Side-chain swaps in a minibinder for an acyl carrier protein

The target is an acyl carrier protein from Chloroflexota.

Target sequence: MAIYSTPAEVSSEIEALVKEHVSMDVDLSPDTLLEDDLSVDSLERVELGVKLEKKFGISLPDDKIRQSATVGDLIQLVLDAQNASNVH

Starting binder, 64 residues: SSEEEADLLIYKILFRAYVYMEDSDSPEARLIKALFFNFVREYLKKYAKYLAAKKKKKKKKKKQ

This is the structural model for those sequences.
């Protein structure tokens, strides 16, 4: 459907995927820092980008993933990509 | 560095192929998985300091 999920539903799924990726049982928030709080480095940001693309059926530019500093940045990036690419 | 950025691009291409073919046993999937792991091995040799930091993080991973 053109309307995939509410922002809250997308946020919940992204938080779960990030927790699974970093293998940490920590509460995430939109303000959680990918590098400083979660130790997500450049290689892992590439891995997260690929997993997000597969999970949501979207395409994410590498520079946008690299610019993402927080979990909230990832959420917004996915929401923006879904709105732009609801048909793929 | 630009060399590291190029390596990350190659990693992304191979990791994407690996992720999309992870559940397959076809000869093509086996080749992709082999290419991915060979690149990871060469990458790790090149960036040994980076790997040490990543292994510390992975040791916090829950194991079954």

Every structure and binding change here is a computed prediction for the variant concerned, not a measurement.

1. Problem: The starting binder is the first baseline, meaning the best design so far, and it has no reliable placement on the target. Does swapping its Ala53 to Arg, in helix 3, make a better binder? Solution: No, the two are predicted to be on par. The swap adds length and positive charge, but the placement stays uncertain and the baseline stands.

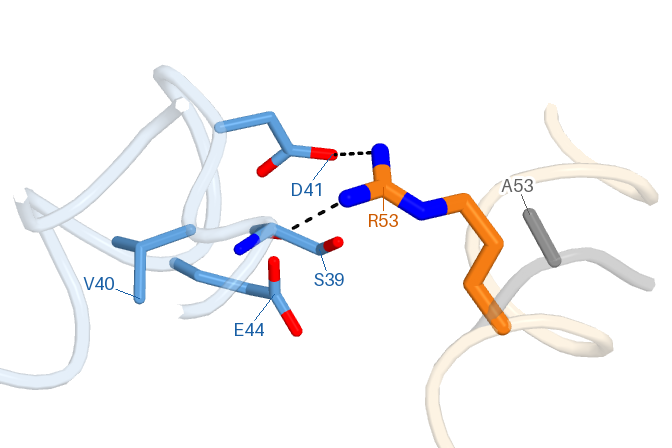
Binder Ala53 (gray, from the old binder laid onto the new pose) to Arg (orange), with target Ser39, Asp41 and Glu44 (blue). These views use one predicted model apiece and draw its polar contacts as dashes; only those that persist from model to model count as bonds in the text.

2. Problem: Evaluate Lys57 to Arg, in binder helix 3, where the lysine has no known partner. Solution: It probably matches the baseline. The charge is unchanged, and arginine's extra hydrogen-bond donors do not produce a dependable pose. The swap is set aside.

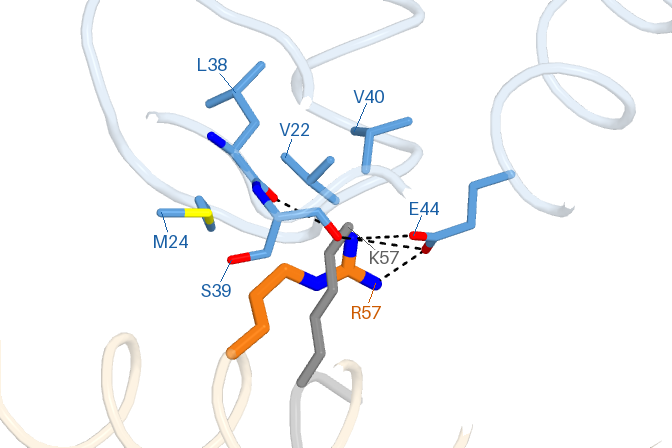
Binder Lys57 to Arg, with target Val22, Leu38, Ser39 and Glu44.

3. Problem: Binder helix 1 takes Glu5 to Gln and Leu8 to Arg, both at positions with unknown contacts. Does this design hold the target more tightly? Solution: Seemingly not; its predicted grip loosens. The pair removes a negative charge and puts a positive one in place of a hydrophobic side chain, but with no settled pose neither swap can be blamed.

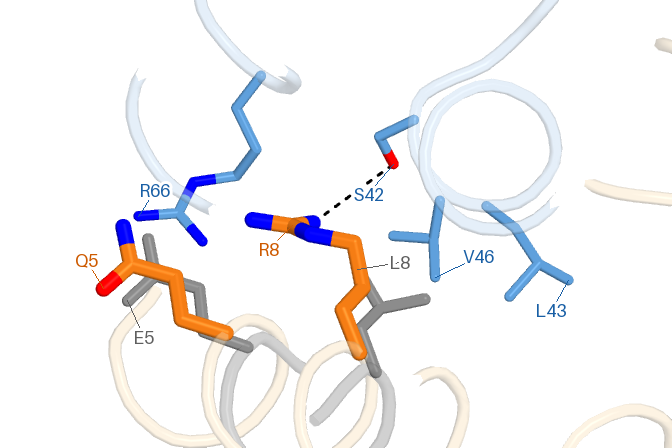
Binder Leu8 to Arg and Glu5 to Gln, with target Ser42, Leu43, Val46 and Arg66.

4. Problem: Two binder tyrosines without established partners change: Tyr11 to Arg in helix 1 and Tyr50 to Phe in helix 3. Is this a better binder? Solution: No, it is predicted to be poorer. Losing a ring or a hydroxyl could matter, though the placement is too uncertain to tell.

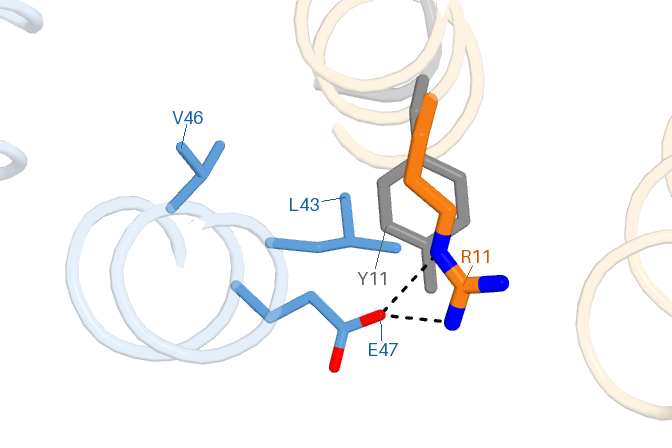
Binder Tyr11 to Arg, with target Leu43, Val46 and Glu47.

5. Problem: Evaluate Leu8 to Glu with Phe15 to Tyr, two hydrophobic positions in binder helix 1 whose partners are unresolved. Solution: The design probably underperforms the baseline. Both swaps add polarity, but there are no trustworthy contacts to explain the decline.

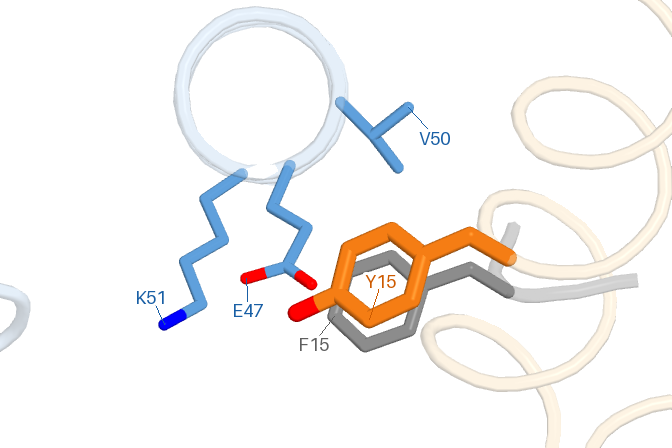
Binder Phe15 to Tyr, with target Glu47, Val50 and Lys51.

6. Problem: Asp7 to Glu joins Leu8 to Glu and Phe15 to Tyr in the binder's still unplaced helix 1. Is the hold tighter than the baseline's? Solution: Seemingly not; the predicted grip stays similar. The longer acid at position 7 may offset the other two swaps, but without a firm pose that is weak evidence. None is kept.

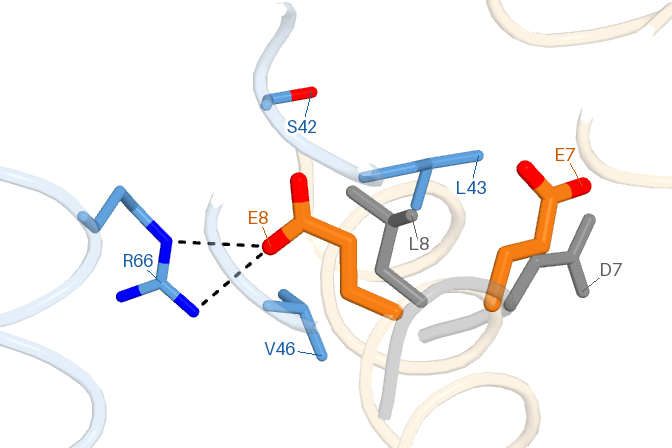
Binder Leu8 to Glu and Asp7 to Glu, with target Ser42, Leu43, Val46 and Arg66.

7. Problem: Binder Lys60, in helix 3, has no assignable contact. Is the Lys60 to Arg design a better binder? Solution: No, they are on par in the prediction. Exchanging one long, positive side chain for another leaves the placement unresolved and the baseline unchanged.

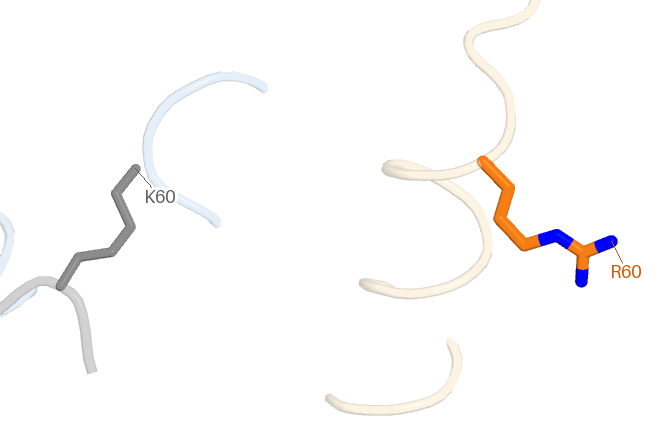
Binder Lys60 to Arg, with the old binder laid onto the new pose and no target residue near enough to draw.

8. Problem: Evaluate Lys12 to Asn with Phe15 to Lys, neighbors on one face of binder helix 1 with no defined partners. Solution: The design probably underperforms the baseline. A positive charge moves along the helix and an aromatic ring disappears, but the uncertain pose cannot show which matters.

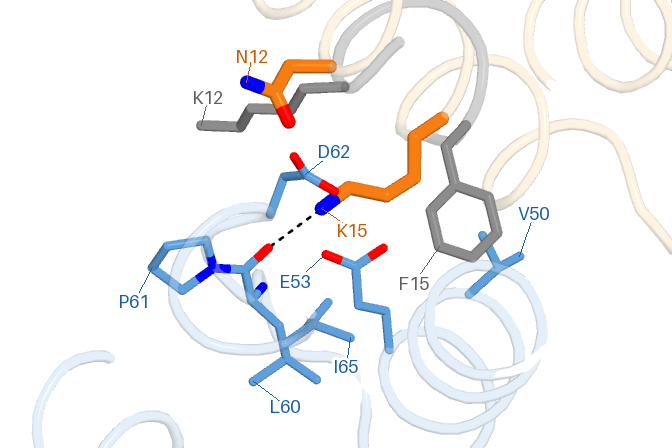
Binder Phe15 to Lys and Lys12 to Asn, with the old binder laid onto the new pose, and target Val50, Glu53 and Asp62.

9. Problem: The binder takes Arg16 to Tyr in helix 1, plus Lys57 to Glu and Lys61 to Tyr in helix 3, all with unknown contacts. Does it hold more tightly? Solution: Seemingly not; its predicted grip loosens. Losing three positive charges and adding a negative one may suit this acidic target poorly, although no reliable pose supports that reading.

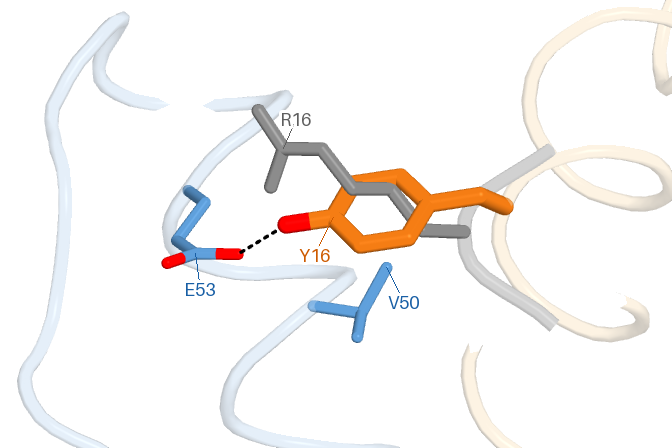
Binder Arg16 to Tyr, with target Val50 and Glu53.

10. Problem: Ile10 to Thr in binder helix 1 accompanies Lys57 to Arg in helix 3. Neither old residue has a known partner. Is this a better binder? Solution: Yes, it is predicted to be far better, and becomes the baseline. Arg57 rests against target Val22, Met24 and Ser39, hydrogen-bonds to the backbone of target Leu38 and Ser39, and forms a salt bridge with target Glu44. Its broad, charged tip suits a site offering both backbone oxygens and an acid. Yet the same swap alone made no clear difference in design 2, so Thr10 seems necessary despite having no lasting target contact. It may act indirectly, through the binder's own packing.

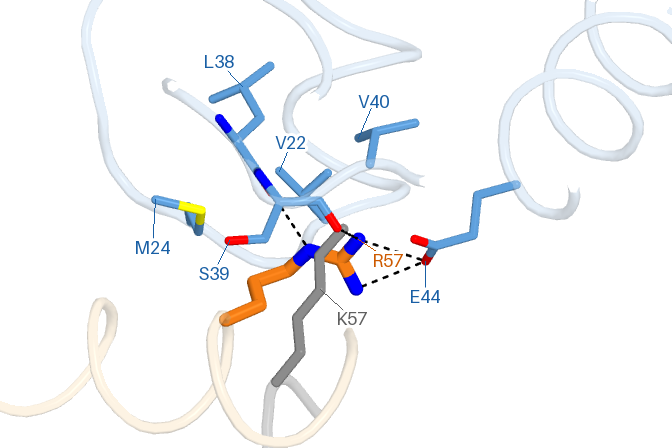
Binder Lys57 to Arg, with target Val22, Met24, Leu38, Ser39 and Glu44.

11. Problem: Binder Tyr43, in helix 2, lies against target Leu43. Evaluate Tyr43 to Phe. Solution: It probably outperforms the baseline, and replaces it. The ring still meets the leucine, while the binder shifts: its Lys54 gains a salt bridge with target Glu47, its Lys56 hydrogen-bonds to target Ser39, and its Lys60 reaches target Ser23. Removing the hydroxyl plausibly suits the nonpolar neighbor and lets helix 3 settle more favorably.

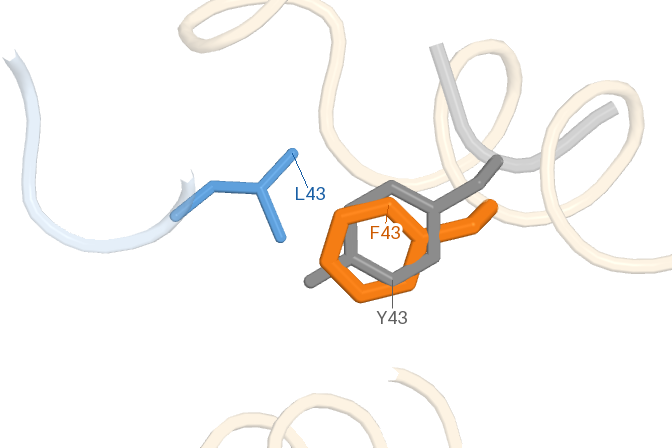
Binder Tyr43 to Phe, with target Leu43.

12. Problem: Binder Val19, in helix 1, contacts target Val50 and Lys54, with a backbone hydrogen bond to that lysine. Binder Tyr50 covers target Asp41 and Leu43 and hydrogen-bonds to target Ser42. Do Val19 to Tyr and Tyr50 to Lys tighten the hold? Solution: Seemingly not; the predicted grip loosens. Tyr19 keeps the valine's contacts and adds target Lys51, but Lys50 finds no stable partner. The pose moves, separating binder Leu8, Lys54 and Lys56 from target Leu43, Glu47 and Ser39, respectively. The missing ring is a likely cause, though the two swaps are not separated here.

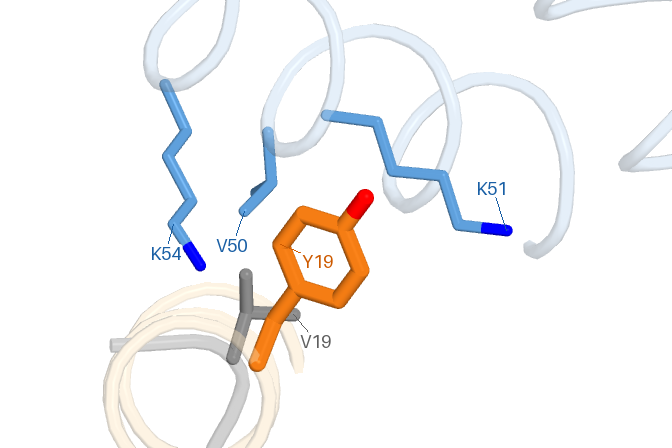
Binder Val19 to Tyr, with target Val50, Lys51 and Lys54.

13. Problem: Binder helix 2 takes Phe37 to Asn, Val40 to Gln and Arg41 to Lys. None of the old residues consistently touches the target. Is this a better binder? Solution: Yes, it is predicted to be better, and all three swaps enter the baseline. Gln40 only grazes target Glu47, and the other two remain out of contact. Binder Ala53 now nestles against target Glu44 and binder Lys54 forms a salt bridge with it, while binder Leu8 leaves target Leu43. The benefit may come from a subtle repacking of the helices, and no single swap can be credited.

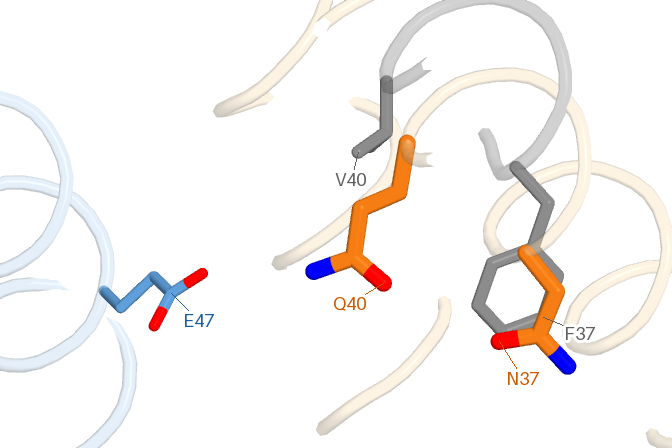
Binder Val40 to Gln and Phe37 to Asn, with target Glu47.

14. Problem: Binder Ala53 now sits against target Glu44. Evaluate Ala53 to Arg in this setting. Solution: It probably underperforms the baseline. Arg53 keeps that contact and forms a salt bridge with target Glu47, but binder Lys54 loses its own bridge to that acid, and binder Lys60 leaves target Ser23. The long side chain seems to disturb a close fit, a cost that the unplaced binder of design 1 might not reveal.

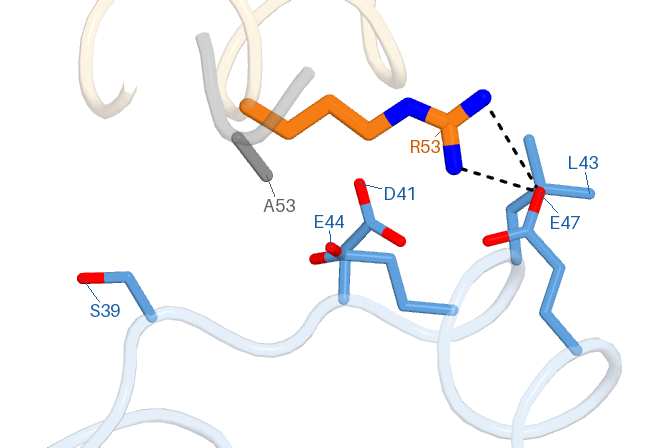
Binder Ala53 to Arg, with target Asp41, Glu44 and Glu47.

15. Problem: Binder Tyr50 lies over target Asp41 and Leu43. Does Tyr50 to Arg give a tighter hold? Solution: Seemingly not; the predicted grip loosens greatly. Despite the acid at this site, Arg50 makes no lasting contact. The binder shifts, its Ala53 leaves target Glu44, and its Lys54 loses the bridges to target Glu44 and Glu47. Together with the lysine in design 12, this suggests that a flexible, charged chain cannot replace the ring's support of helix 3.

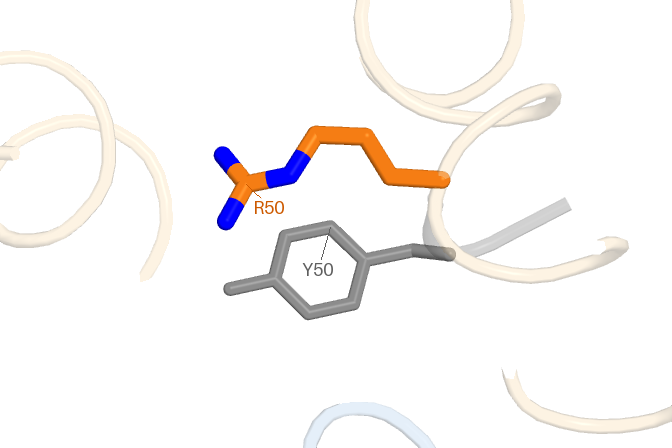
Binder Tyr50 to Arg, with the old binder laid onto the new pose and no target residue near enough to draw.

16. Problem: Binder Tyr11, in helix 1, presses against target Leu43 and Glu47 and hydrogen-bonds to the glutamate. Is Tyr11 to Phe a better binder? Solution: No, it is predicted to be poorer. Phe11 keeps both neighbors but cannot make the hydrogen bond. Binder Ala53 also leaves target Glu44, and binder Lys61 replaces Lys60 at target Ser23. Unlike the hydroxyl removed in design 11, this one has a polar partner, which probably makes it worth keeping.

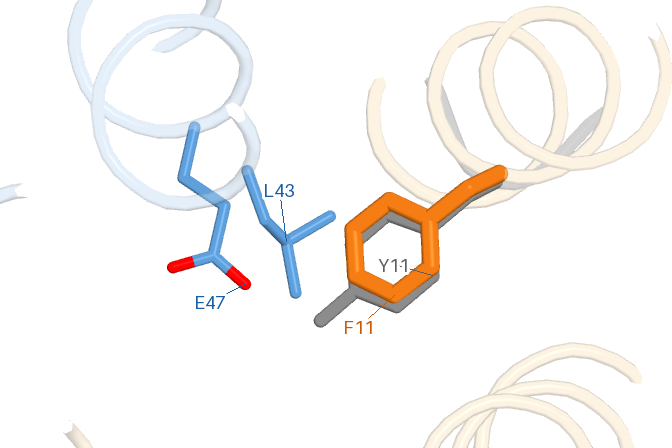
Binder Tyr11 to Phe, with target Leu43 and Glu47.

17. Problem: In binder helix 3, Ala53 touches target Glu44, Lys59 has no regular partner, and Lys60 touches target Ser23. Evaluate Ala53 to Arg, Lys59 to Ala and Lys60 to Arg together. Solution: The design probably underperforms the baseline. Arg53 lies against target Asp41 instead, Ala59 stays out of contact, and Arg60 hydrogen-bonds to target Ser39, leaving target Ser23 to binder Lys61. Since Arg53 alone is unfavorable on this baseline, it may account for the decline.

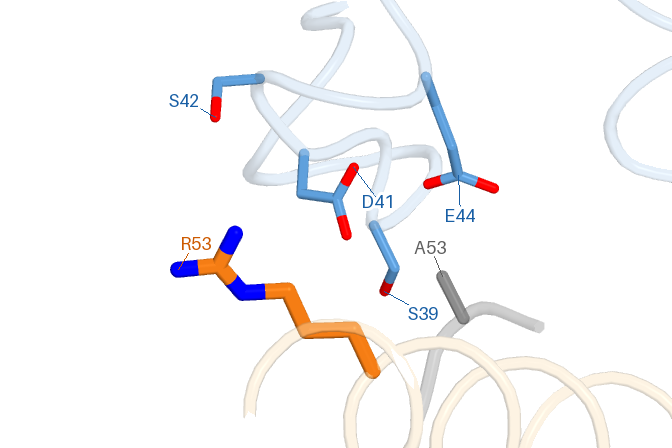
Binder Ala53 to Arg, with target Ser39, Asp41, Ser42 and Glu44.

18. Problem: Binder Phe15 spans target Glu47, Val50 and Lys51, while binder Leu44, in helix 2, just brushes target Leu43. Do Phe15 to Leu and Leu44 to His tighten the hold? Solution: Seemingly not; the predicted grip is far looser. Leu15 no longer reaches target Lys51, and His44 still only skims the leucine. Binder Leu8, Tyr50 and Arg57 gain contacts with target Leu43, Ser42 and Met24, respectively. However, binder Tyr20 leaves target Lys54, and binder Ala53 and Lys54 both lose target Glu44. Either the smaller surface at position 15 or the polar ring at 44 could be responsible.

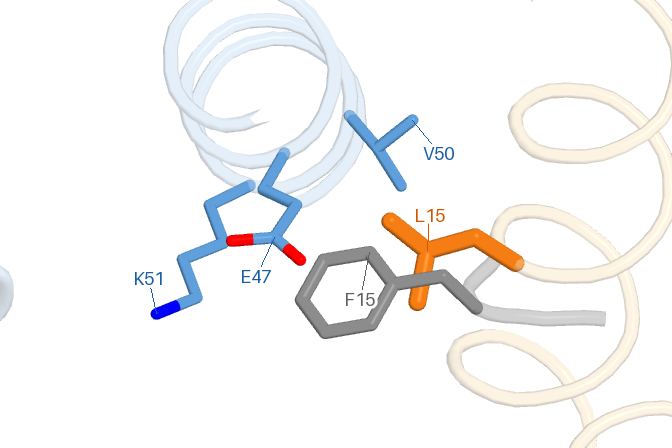
Binder Phe15 to Leu, with target Glu47, Val50 and Lys51.

19. Problem: Binder Ala53 and Lys60 contact target Glu44 and Ser23, respectively. Do Ala53 to Arg and Lys60 to Arg, with Lys59 retained, make a better binder? Solution: No, the prediction is a poorer one. Arg53 only brushes target Ser39 and Asp41, Arg60 only brushes target Met24 and Asp37, and binder Lys54 loses its bridge to target Glu44. Extra bulk at position 53 is again a plausible cause, though Arg60 may contribute.

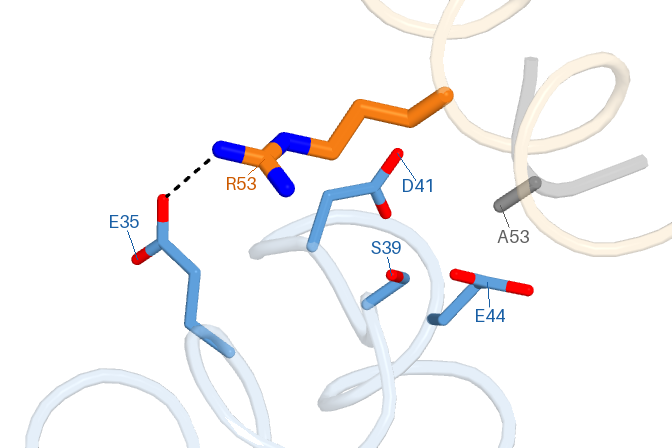
Binder Ala53 to Arg, with target Glu35, Ser39, Asp41 and Glu44.

The best design overall is design 13, which carries Ile10 to Thr, Phe37 to Asn, Val40 to Gln, Arg41 to Lys, Tyr43 to Phe and Lys57 to Arg. It is predicted to bind far better than the starting binder, with a confidently modelled interface.

Final sequence: SSEEEADLLTYKILFRAYVYMEDSDSPEARLIKALFNNFQKEFLKKYAKYLAAKKKRKKKKKKQ

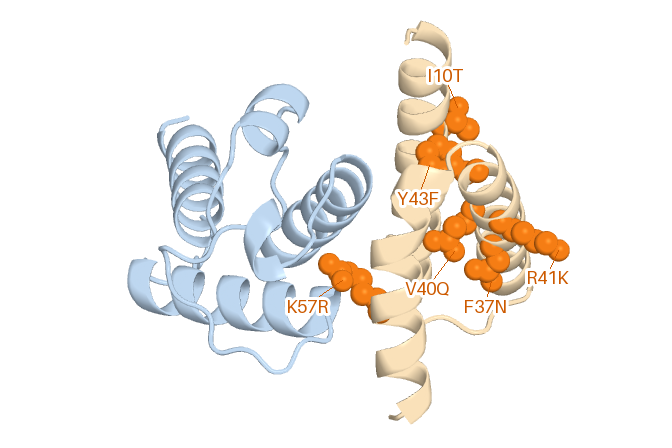
The final complex, with the target pale blue, the binder pale orange, and side chains that differ from the start as orange spheres.

The predictions favor aromatic rings along the target helix bearing Leu43, Glu47 and Val50. Around target Leu43, they favor binder Tyr11, whose hydroxyl bonds to target Glu47, along with Phe43 and Tyr50. Further along, binder Phe15, Val19 and Tyr20 cover the stretch around target Val50, Lys51 and Lys54.

The modelled interface also pairs long, positive side chains with the target's acids. Binder Lys12 meets target Asp62, binder Arg16 meets target Glu53, and binder Lys54 meets target Glu44 and Glu47. Binder Arg57 links target Glu44 with the backbone of target Leu38, and comes paired with Thr10 away from the interface. Beside these, small binder Ala53 fits against target Glu44, and binder Lys60 rests on target Ser23.

The predictions argue against arginine at binder position 53, a positive chain in place of Tyr50, and removal of the Tyr11 hydroxyl. Replacing Phe15 also looks risky, although it is only tested alongside other swaps. Even on this acidic target, added positive charge appears useful only where it preserves the existing packing and salt bridges.